How does a binder grip a surface on which greasy side chains, exposed backbone and charges of both signs lie side by side? Covering nonpolar atoms releases water, but any polar group covered along with them needs a new partner. That is the problem posed by this site on a Hedgehog/Intein (Hint) domain-containing protein from Paracoccaceae, and the binder facing it is a nanobody.

Target sequence: MVTIQLHILGQEIRAMFAHTITLAPPLRRPRARKPDALQGFARDTRIATITGPRPIERIMAGDLVLDTKGQIVELRGIRKATAAIGDLVQLRAGSDEMRPERDLTVGAGQKLGLRDWRSDLIFGKPCLIASRNMVDGQSVRSISATGLLYQLIFDTDVVIVANGLAALVKQSAH

Starting nanobody: DVQLVESGGGLVQPGGSLRLSCAASESISGFFFMAWYRQGPGEQRELVAVITLSGITNYADSVKGRFTISRDNAKNMVYLLMSNLRPEDTAVYYCNRNSEGPWGQGTQVTVSS

In silico complex, binder last:
């Protein structure tokens, strides 16, 4: 087997070199990534489930959550993480499409979408913006406090509905 | 803020059909979901059917193949066509946008001989 390399800053080769160097590069994720900003939801966030919206602190592994397409996805677990000062964003409730139905506090890396976005007709998923990039100092504010965030665990990445907004739940390698 | 008025319930024999309607006081074209729930005596409210803005539907296993949800965004209406009704379908039926409230009064469906 012959492979040529590019490392991670890029390794790979991978390939393949005809017969010289048998360096099996380690599996590398792209190393240019900064740590992702924290995702997750504060307590009292309402998650759409097959029995209606539920406070996130009252759902558990095995519960059946609805994605933005109305499909049922089984929750595998919940992780809790403490957000540092500067890692929280609050969105005030409101009637326009970028505002949740209830006040929503999330990690600064939490990606959110519009209430009435038609992403399944155009992209197969909603157009999503990290909450830190939504801060305007009025209806969306960075919070100068620490706080507990709930992080939902599914088998794959899922776009759920949280307080009426689309919210991407990424599954990280952990 | 959005008021929802359910209608179309009644007494029906097993095997019969009913069509429930839900009239909304405001536009429903901005909601990800419209849904029908039901609650039997002493039971928790359970989701029966859900329809997305794009028209994708999902149903509780107990009603699959018998019930059909639809929405008419131009008329601000949501419907539930119920066929082949069974006594265990007896409940108060509610529509909602998959939110905690407010809930309407619901419409009673009673299936009995």
């Amino acid at each position: 087997m012959v492979t040529i390399q590019l490392h991670i800053l890029g390794q790979e080769i991978r390939a393949m070199f005809a017969h010289t160097i048998t360096l099996a590069p380690p599996l590398r994720r792209p190393r240019a990534r900064k740590p992702d900003a924290l995702q997750g939801f504060a307590r009292d966030t309402r998650i759409a489930t097959i029995t209606g919206p539920r406070p996130i602190e009252r759902i558990m592994a095995g519960d059946l959550v609805l994605d933005t397409k109305g499909q049922i996805v089984e929750l595998r677990g919940i992780r809790k993480a403490t957000a540092a000062i500067g890692d929280l964003v609050q969105l005030r409730a409101g009637s326009d499409e970028m505002r949740p139905e209830r006040d929503l506090t999330v990690g600064a890396g939490q990606k959110l979408g519009l209430r009435d976005w038609r992403s399944d007709l155009i992209f197969g998923k909603p157009c999503l913006i990290a909450s830190r990039n939504m801060v305007d100092g009025q209806s969306v504010r960075s919070i100068s406090a620490t706080g507990l965030l709930y992080q939902l665990i599914f088998d794959t990445d899922v776009v759920i509905v949280a307080n009426g907004l689309a919210a991407l739940v990424k599954q990280s390698a952990h | 803020d959005v008021q929802l008025v359910e209608s179309g319930g009644g007494l029906v024999q097993p095997g019969g059909s009913l069509r429930l309607s839900c009239a909304a006081s405001e536009s429903i074209s901005g909601f990800f979901f419209m849904a029908w729930y039901r609650q039997g005596p002493g039971e928790q409210r359970e989701l029966v059917a859900v329809i997305t803005l794009s028209g994708i539907t999902n149903y509780a296993d107990s009603v699959k193949g018998r019930f059909t949800i639809s929405r008419d965004n131009a008329k601000n209406m949501v419907y539930l066509l119920m066929s082949n009704l069974r006594p265990e379908d007896t409940a108060v039926y509610y529509c909602n946008r998959n939110s905690e409230g407010p809930w309407g009064q619901g419409t009673q469906v009673t299936v009995s001989s």

All structures and binding effects described here come from computation, and none is a laboratory measurement. Residues are numbered sequentially along each chain, not by an antibody scheme. Each mutant is built on and compared with the template, meaning the best design so far.

## Mutant 1: F33P and E100S

In the starting nanobody, Phe33 of CDR1 rests on the target's Ala48, Thr68 and Val161. Glu100 of CDR3 touches target Pro53 and forms salt bridges with Arg46 and Arg102. Replacing both is predicted to be deleterious, and no reliable binding pose emerges. Losing the ring, losing the charge or constraining the backbone with proline could each be responsible.

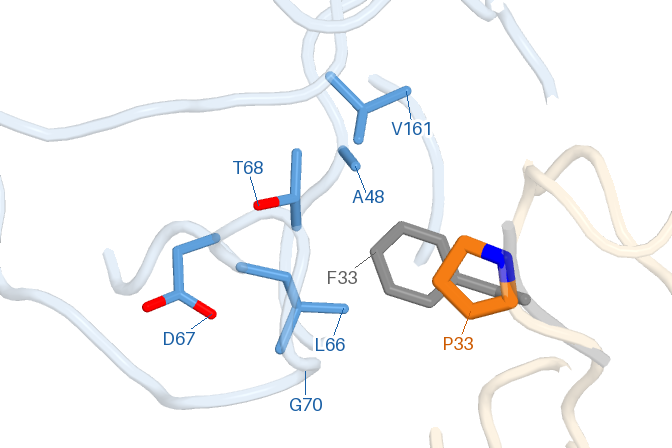
F33P overlaid on the template pose near target Ala48, Thr68 and Val161, with the old side chain gray, the new one orange and target residues blue. Only one of the repeated predictions is pictured each time, with dashes for its possible hydrogen bonds; the text follows the consensus of the predictions, so the two can differ.

## Mutant 2: S54D and S99A

Ser54 in CDR2 contacts target Leu121, while Ser99 in CDR3 only grazes target Pro53 and Glu101. This pair is predicted to be strongly beneficial and becomes the template. Ala99 settles against target Ala48, whereas Asp54 finds no steady partner. In the framework, Tyr37 gains a hydrogen bond to the backbone of target Thr49, and Gln44 reaches target Thr51. A methyl group plausibly suits the nonpolar Ala48, but this mutant cannot apportion the credit.

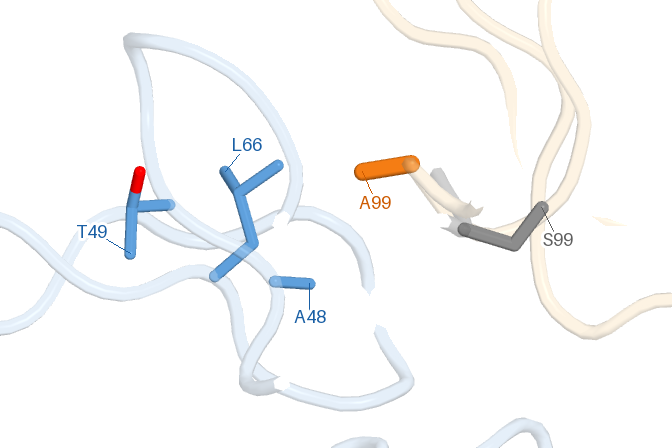
S99A, with the old binder overlaid on the new pose, beside target Ala48, Thr49 and Leu66.

## Mutant 3: D54S

This substitution restores serine at binder position 54, where aspartate has no lasting target contact, and keeps Ala99. The reversion is predicted to be strongly deleterious, leaving no dependable pose. Ala99 is therefore insufficient without Asp54. The contacts do not explain why, although an effect on loop shape or overall charge is conceivable.

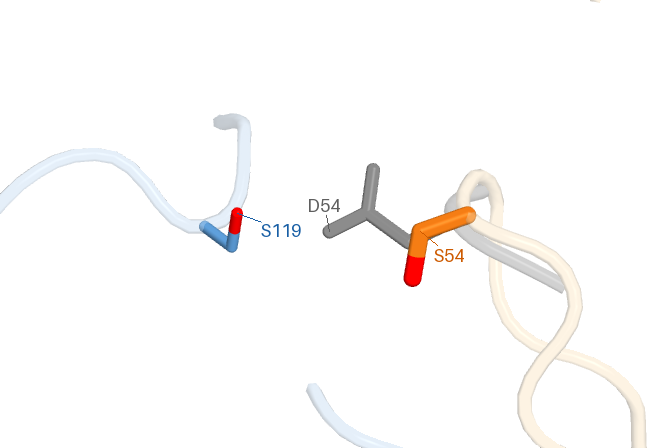
D54S overlaid on the template pose near target Ser119.

## Mutant 4: L53I and G101D

Leu53 in CDR2 brushes target Asp116, and Gly101 in CDR3 brushes target Pro53. A strongly deleterious effect is predicted for the pair. The pose shifts, with Ile53 just reaching target Arg115 and Asp101 lacking a steady contact. Binder Phe32 loses target Leu114 and Leu165, and Tyr37 loses its hydrogen bond. New contacts elsewhere apparently do not compensate, and either substitution could drive the movement.

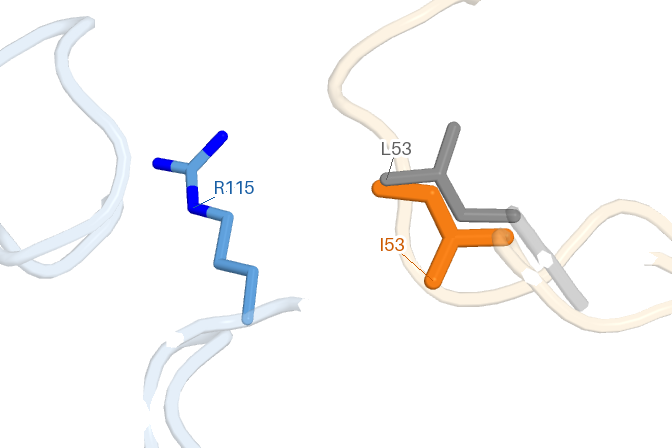
L53I near target Arg115, with the old binder overlaid on the new pose.

## Mutant 5: G30M

Gly30 in CDR1 lies at the fringe of target Arg115 and Asp116. Methionine here is predicted to be neutral, so the template stays. Met30 lies against Arg115, but binder Phe32 loses target Leu114, and the gain and loss may cancel.

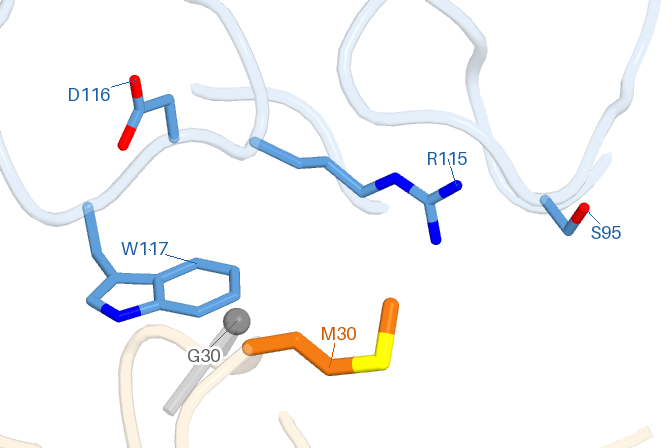
G30M beside target Arg115, Asp116 and Trp117.

## Mutant 6: V50I and N98K

Val50 in CDR2 sits against target Gly70, and Asn98 in CDR3 against target Val161. Together, the substitutions are predicted to be highly deleterious, and the complex cannot be placed with confidence. Both add bulk at existing contacts and lysine adds charge, so crowding or poor solvation is possible.

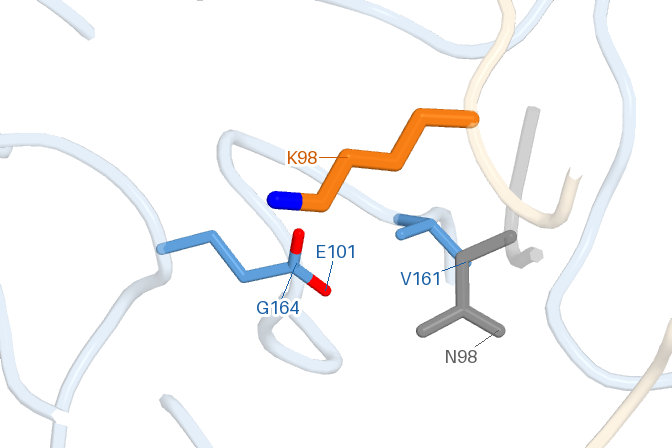
N98K overlaid on the template pose near target Glu101, Val161 and Gly164.

## Mutant 7: F31E and A99Y

Phe31 in CDR1 makes glancing contact with target Glu101 and Arg115, while the binder's Ala99 meets target Ala48. The prediction for this mutant is strongly deleterious, with no trustworthy pose. Tyrosine may be too large for the space alanine occupies, though the new acid at position 31 could also contribute.

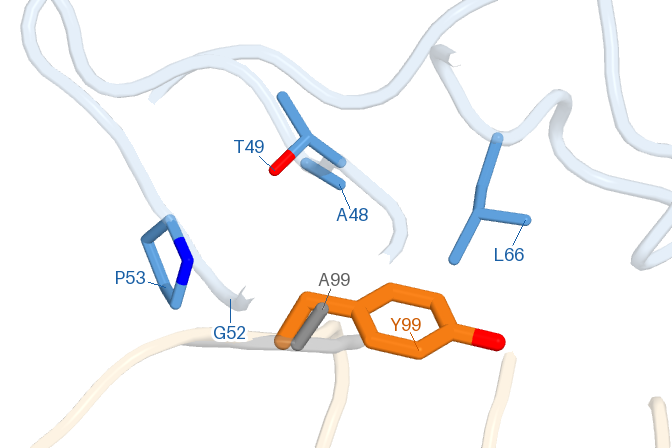
A99Y beside target Ala48, Thr49, Pro53 and Leu66.

## Mutant 8: E100M

In the current template, binder Glu100 contacts target Asn163 and hydrogen-bonds to the backbone of Gly164, but also sits near the like-charged target Glu101. Methionine is predicted to be strongly beneficial, and this mutant is the new template. Met100 spreads across target Arg46, Ile47, Ala48, Glu101, Val161, Asn163 and Gly164. The likely explanation is twofold: repulsion disappears, and a flexible nonpolar chain fills an uneven surface. Together these appear to outweigh the lost hydrogen bond.

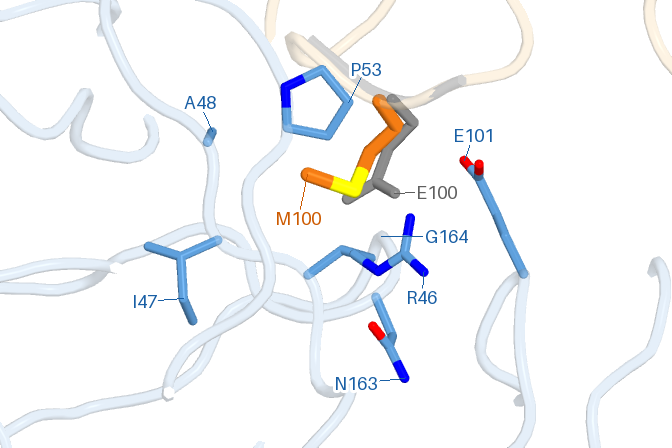
E100M among target Arg46, Ile47, Ala48, Glu101, Asn163 and Gly164.

## Mutant 9: N98R

Binder Asn98 now only skims target Ala48, Glu101, Val161 and Gly164. Arginine in its place is predicted to be markedly deleterious. Arg98 forms a salt bridge with target Glu101 and a hydrogen bond to the Gly164 backbone, yet binder Met100 loses target Ile47 and Ala48. The new polar contacts seem to be bought at the expense of more valuable packing.

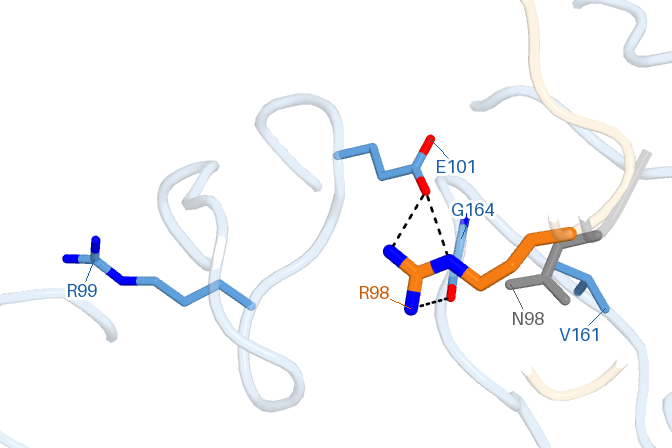
N98R near target Glu101, Val161 and Gly164.

## Mutant 10: F32Y and F33L

In CDR1, Phe32 nestles among target Thr68, Arg115, Trp117, Val161 and Ala166, and Phe33 covers target Leu66, Thr68 and Gly70. Exchanging both is predicted to be deleterious. Tyr32 retains only Thr68 and Ala166, Leu33 trades Gly70 for Val161, and binder Met100 loses part of its footing. The added hydroxyl may fit poorly, but the leucine could share the blame.

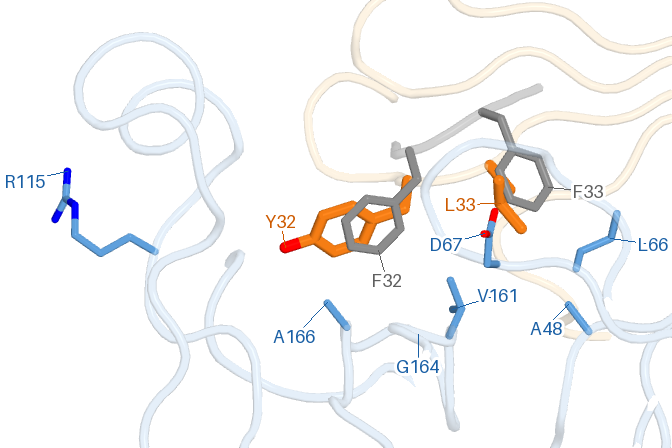
F32Y and F33L near target Leu66, Arg115, Val161 and Ala166.

## Mutant 11: N98K

Here lysine alone replaces binder Asn98, with its light contacts around target Glu101 and Gly164. The substitution is predicted to be deleterious, though less so than arginine. Lys98 makes the same salt bridge and backbone hydrogen bond, and binder Met100 again loses target Ile47. Long, positive side chains here probably disturb the neighboring methionine.

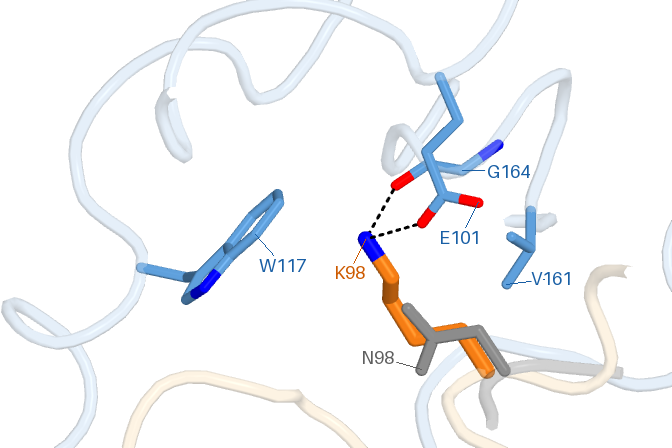
N98K beside target Glu101, Val161 and Gly164.

## Mutant 12: G30Y and M100L

Binder Gly30 is marginally in contact with target Arg115 and Asp116, whereas Met100 spans the patch from target Arg46 to Gly164. A deleterious effect is predicted. Tyr30 merely grazes Arg115, and Leu100 keeps only target Glu101 and Asn163. Branched leucine may lack methionine's reach and flexibility, although its effect is not separated from tyrosine's.

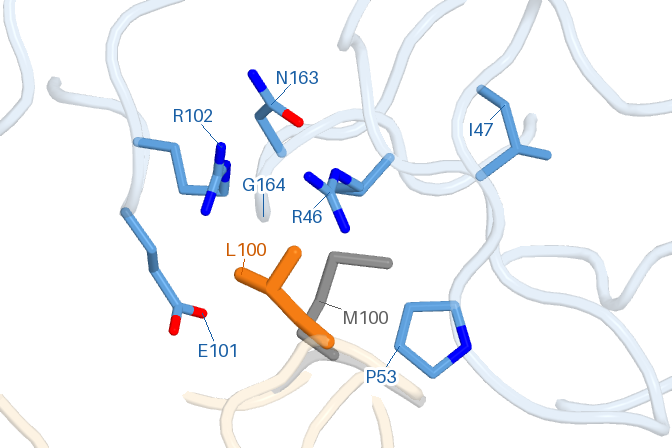
M100L among target Arg46, Ile47, Glu101 and Asn163.

## Mutant 13: S29K

Ser29 in CDR1 just reaches target Arg118. Lysine is predicted to be neutral and is not carried forward. Its contact with Arg118 is equally faint, suggesting that this edge position leaves room for the charge to stay in water.

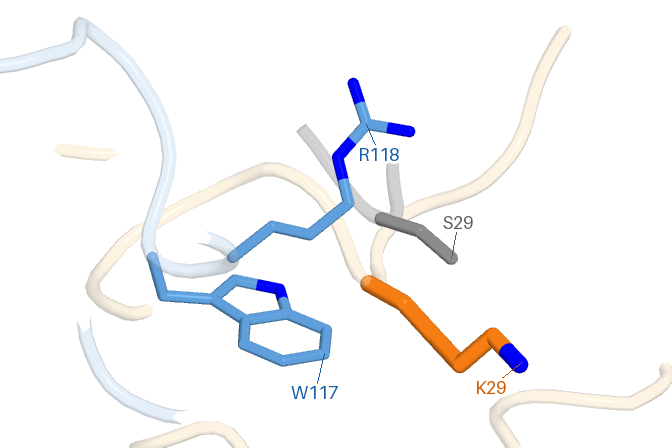
S29K near target Trp117 and Arg118.

## Mutant 14: F33N and R97H

Binder Phe33 lies over target Leu66, Thr68 and Gly70, and Arg97 in CDR3 forms a salt bridge with target Glu101. The double substitution is predicted to be severely deleterious and yields no credible pose. Asparagine offers little nonpolar surface, and histidine is shorter than arginine and usually uncharged, so both interactions are probably compromised.

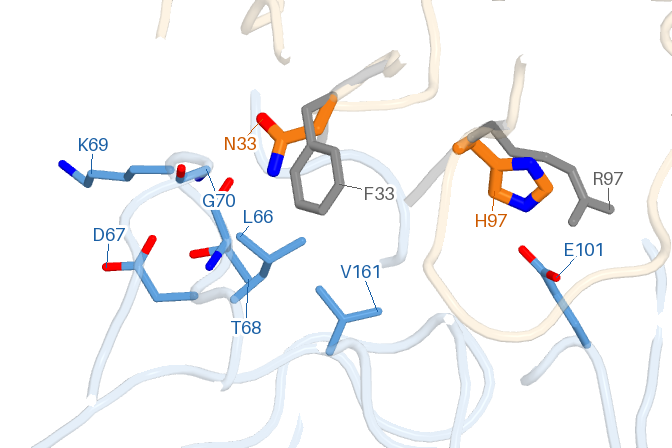
F33N and R97H overlaid on the template pose near target Leu66, Thr68, Gly70 and Glu101.

## Mutant 15: F32S

This substitution removes only the binder ring held among target Thr68, Arg115, Trp117, Val161 and Ala166. It is predicted to be strongly deleterious. Ser32 keeps just faint contact with Thr68 and Arg115, and binder Arg97 now lies near that like-charged target arginine. With nothing else substituted, this is direct evidence for Phe32, which likely acts as a hydrophobic anchor.

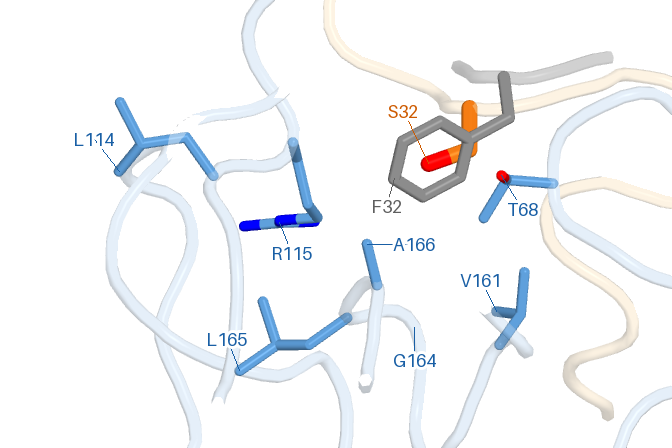
F32S among target Thr68, Leu114, Arg115, Val161 and Ala166.

## Mutant 16: F32N and R97N

Asparagines replace both binder Phe32, in its pocket by target Val161 and Ala166, and Arg97, the partner of target Glu101. The result is predicted to be highly deleterious, with no well-supported pose. Losing the ring could suffice, as serine suggests, so the salt bridge's own worth remains uncertain.

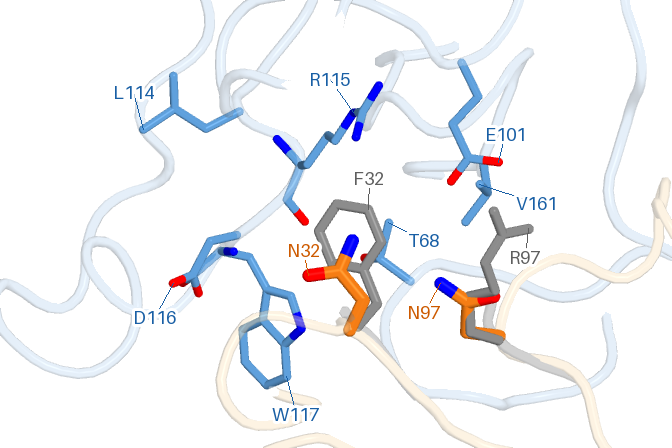
F32N and R97N overlaid on the template pose near target Thr68, Glu101, Arg115 and Val161.

## Mutant 17: S29L and G101D

Both binder residues are peripheral, with Ser29 skimming target Arg118 and Gly101 skimming target Pro53 and Glu101. The combination is predicted to be beneficial and takes over as the template. The new side chains still touch only lightly, with Leu29 also reaching target Asp116. Elsewhere, binder Phe32 regains target Leu114, Val50 meets target Gly70, and Met100 adds target Pro53. The gain may thus be indirect, and neither substitution can claim it alone. G101D also appeared in mutant 4, so its effect must be read with its companion and template in mind.

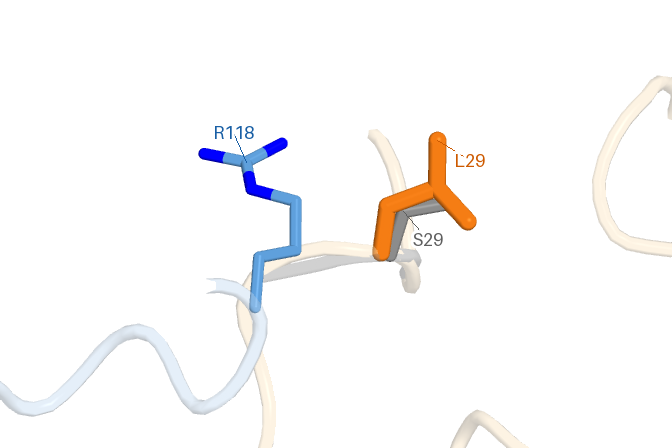
S29L near target Arg118, with the old binder overlaid on the new pose.

## Mutant 18: L29K and F32T

Binder Leu29 brushes target Asp116 and Arg118, while Phe32 fills a pocket that now includes target Leu114 and Leu165. These substitutions are predicted to be deleterious. Lys29 brings a positive charge near Arg118, Thr32 holds only target Thr68 and Val161, and binder Met100 loses target Ile47, Ala48 and Pro53. An underfilled pocket fits the earlier serine result, though repulsion may add to the cost.

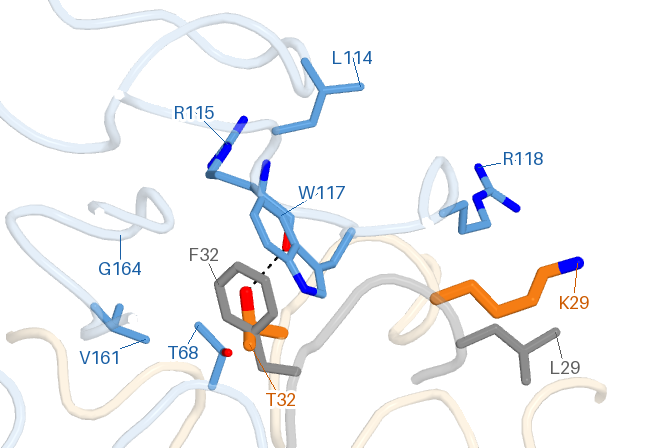
F32T and L29K near target Thr68, Arg115, Arg118 and Val161.

## What the target wants

The best design is mutant 17, which carries S29L, S54D, S99A, E100M and G101D. It has a confidently modelled interface and is predicted to bind far better than the starting nanobody.

Final nanobody: DVQLVESGGGLVQPGGSLRLSCAASESILGFFFMAWYRQGPGEQRELVAVITLDGITNYADSVKGRFTISRDNAKNMVYLLMSNLRPEDTAVYYCNRNAMDPWGQGTQVTVSS

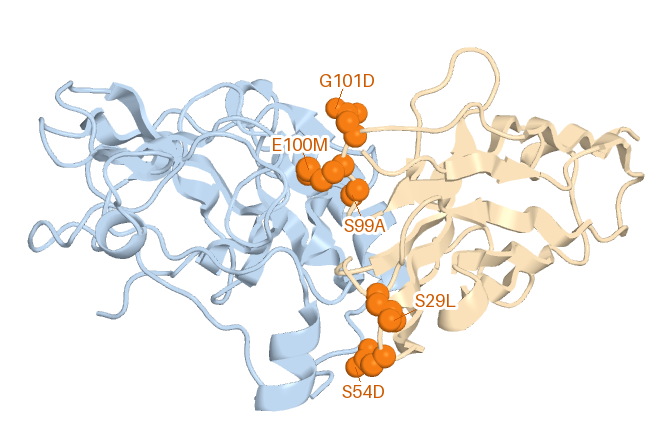
The final complex, with the target pale blue, the binder pale orange and side chains that differ from the start shown as orange spheres.

The predictions favor two nonpolar anchors on the binder. One is phenylalanine at position 32, in the target pocket lined by Leu114, Trp117, Val161, Leu165 and Ala166. The other is a long, flexible, uncharged side chain at 100, best supplied here by methionine, lying over target Arg46, Ile47 and Ala48.

Around them, the favored binder has Phe33 on target Leu66, a small Ala99 on target Ala48, and Arg97 paired with target Glu101, though none of these is tested alone. Framework Tyr37 and Leu47 hydrogen-bond to the target backbone at Thr49 and Ile50. Asp54 is favored over serine despite lacking a steady contact, and Leu29 and Asp101 are supported as a pair.

The predictions argue against small polar residues at binder position 32, an acid at 100 near target Glu101, and lysine or arginine at 98. On this surface, a new salt bridge appears to be a poor trade when it disturbs the nonpolar packing next door.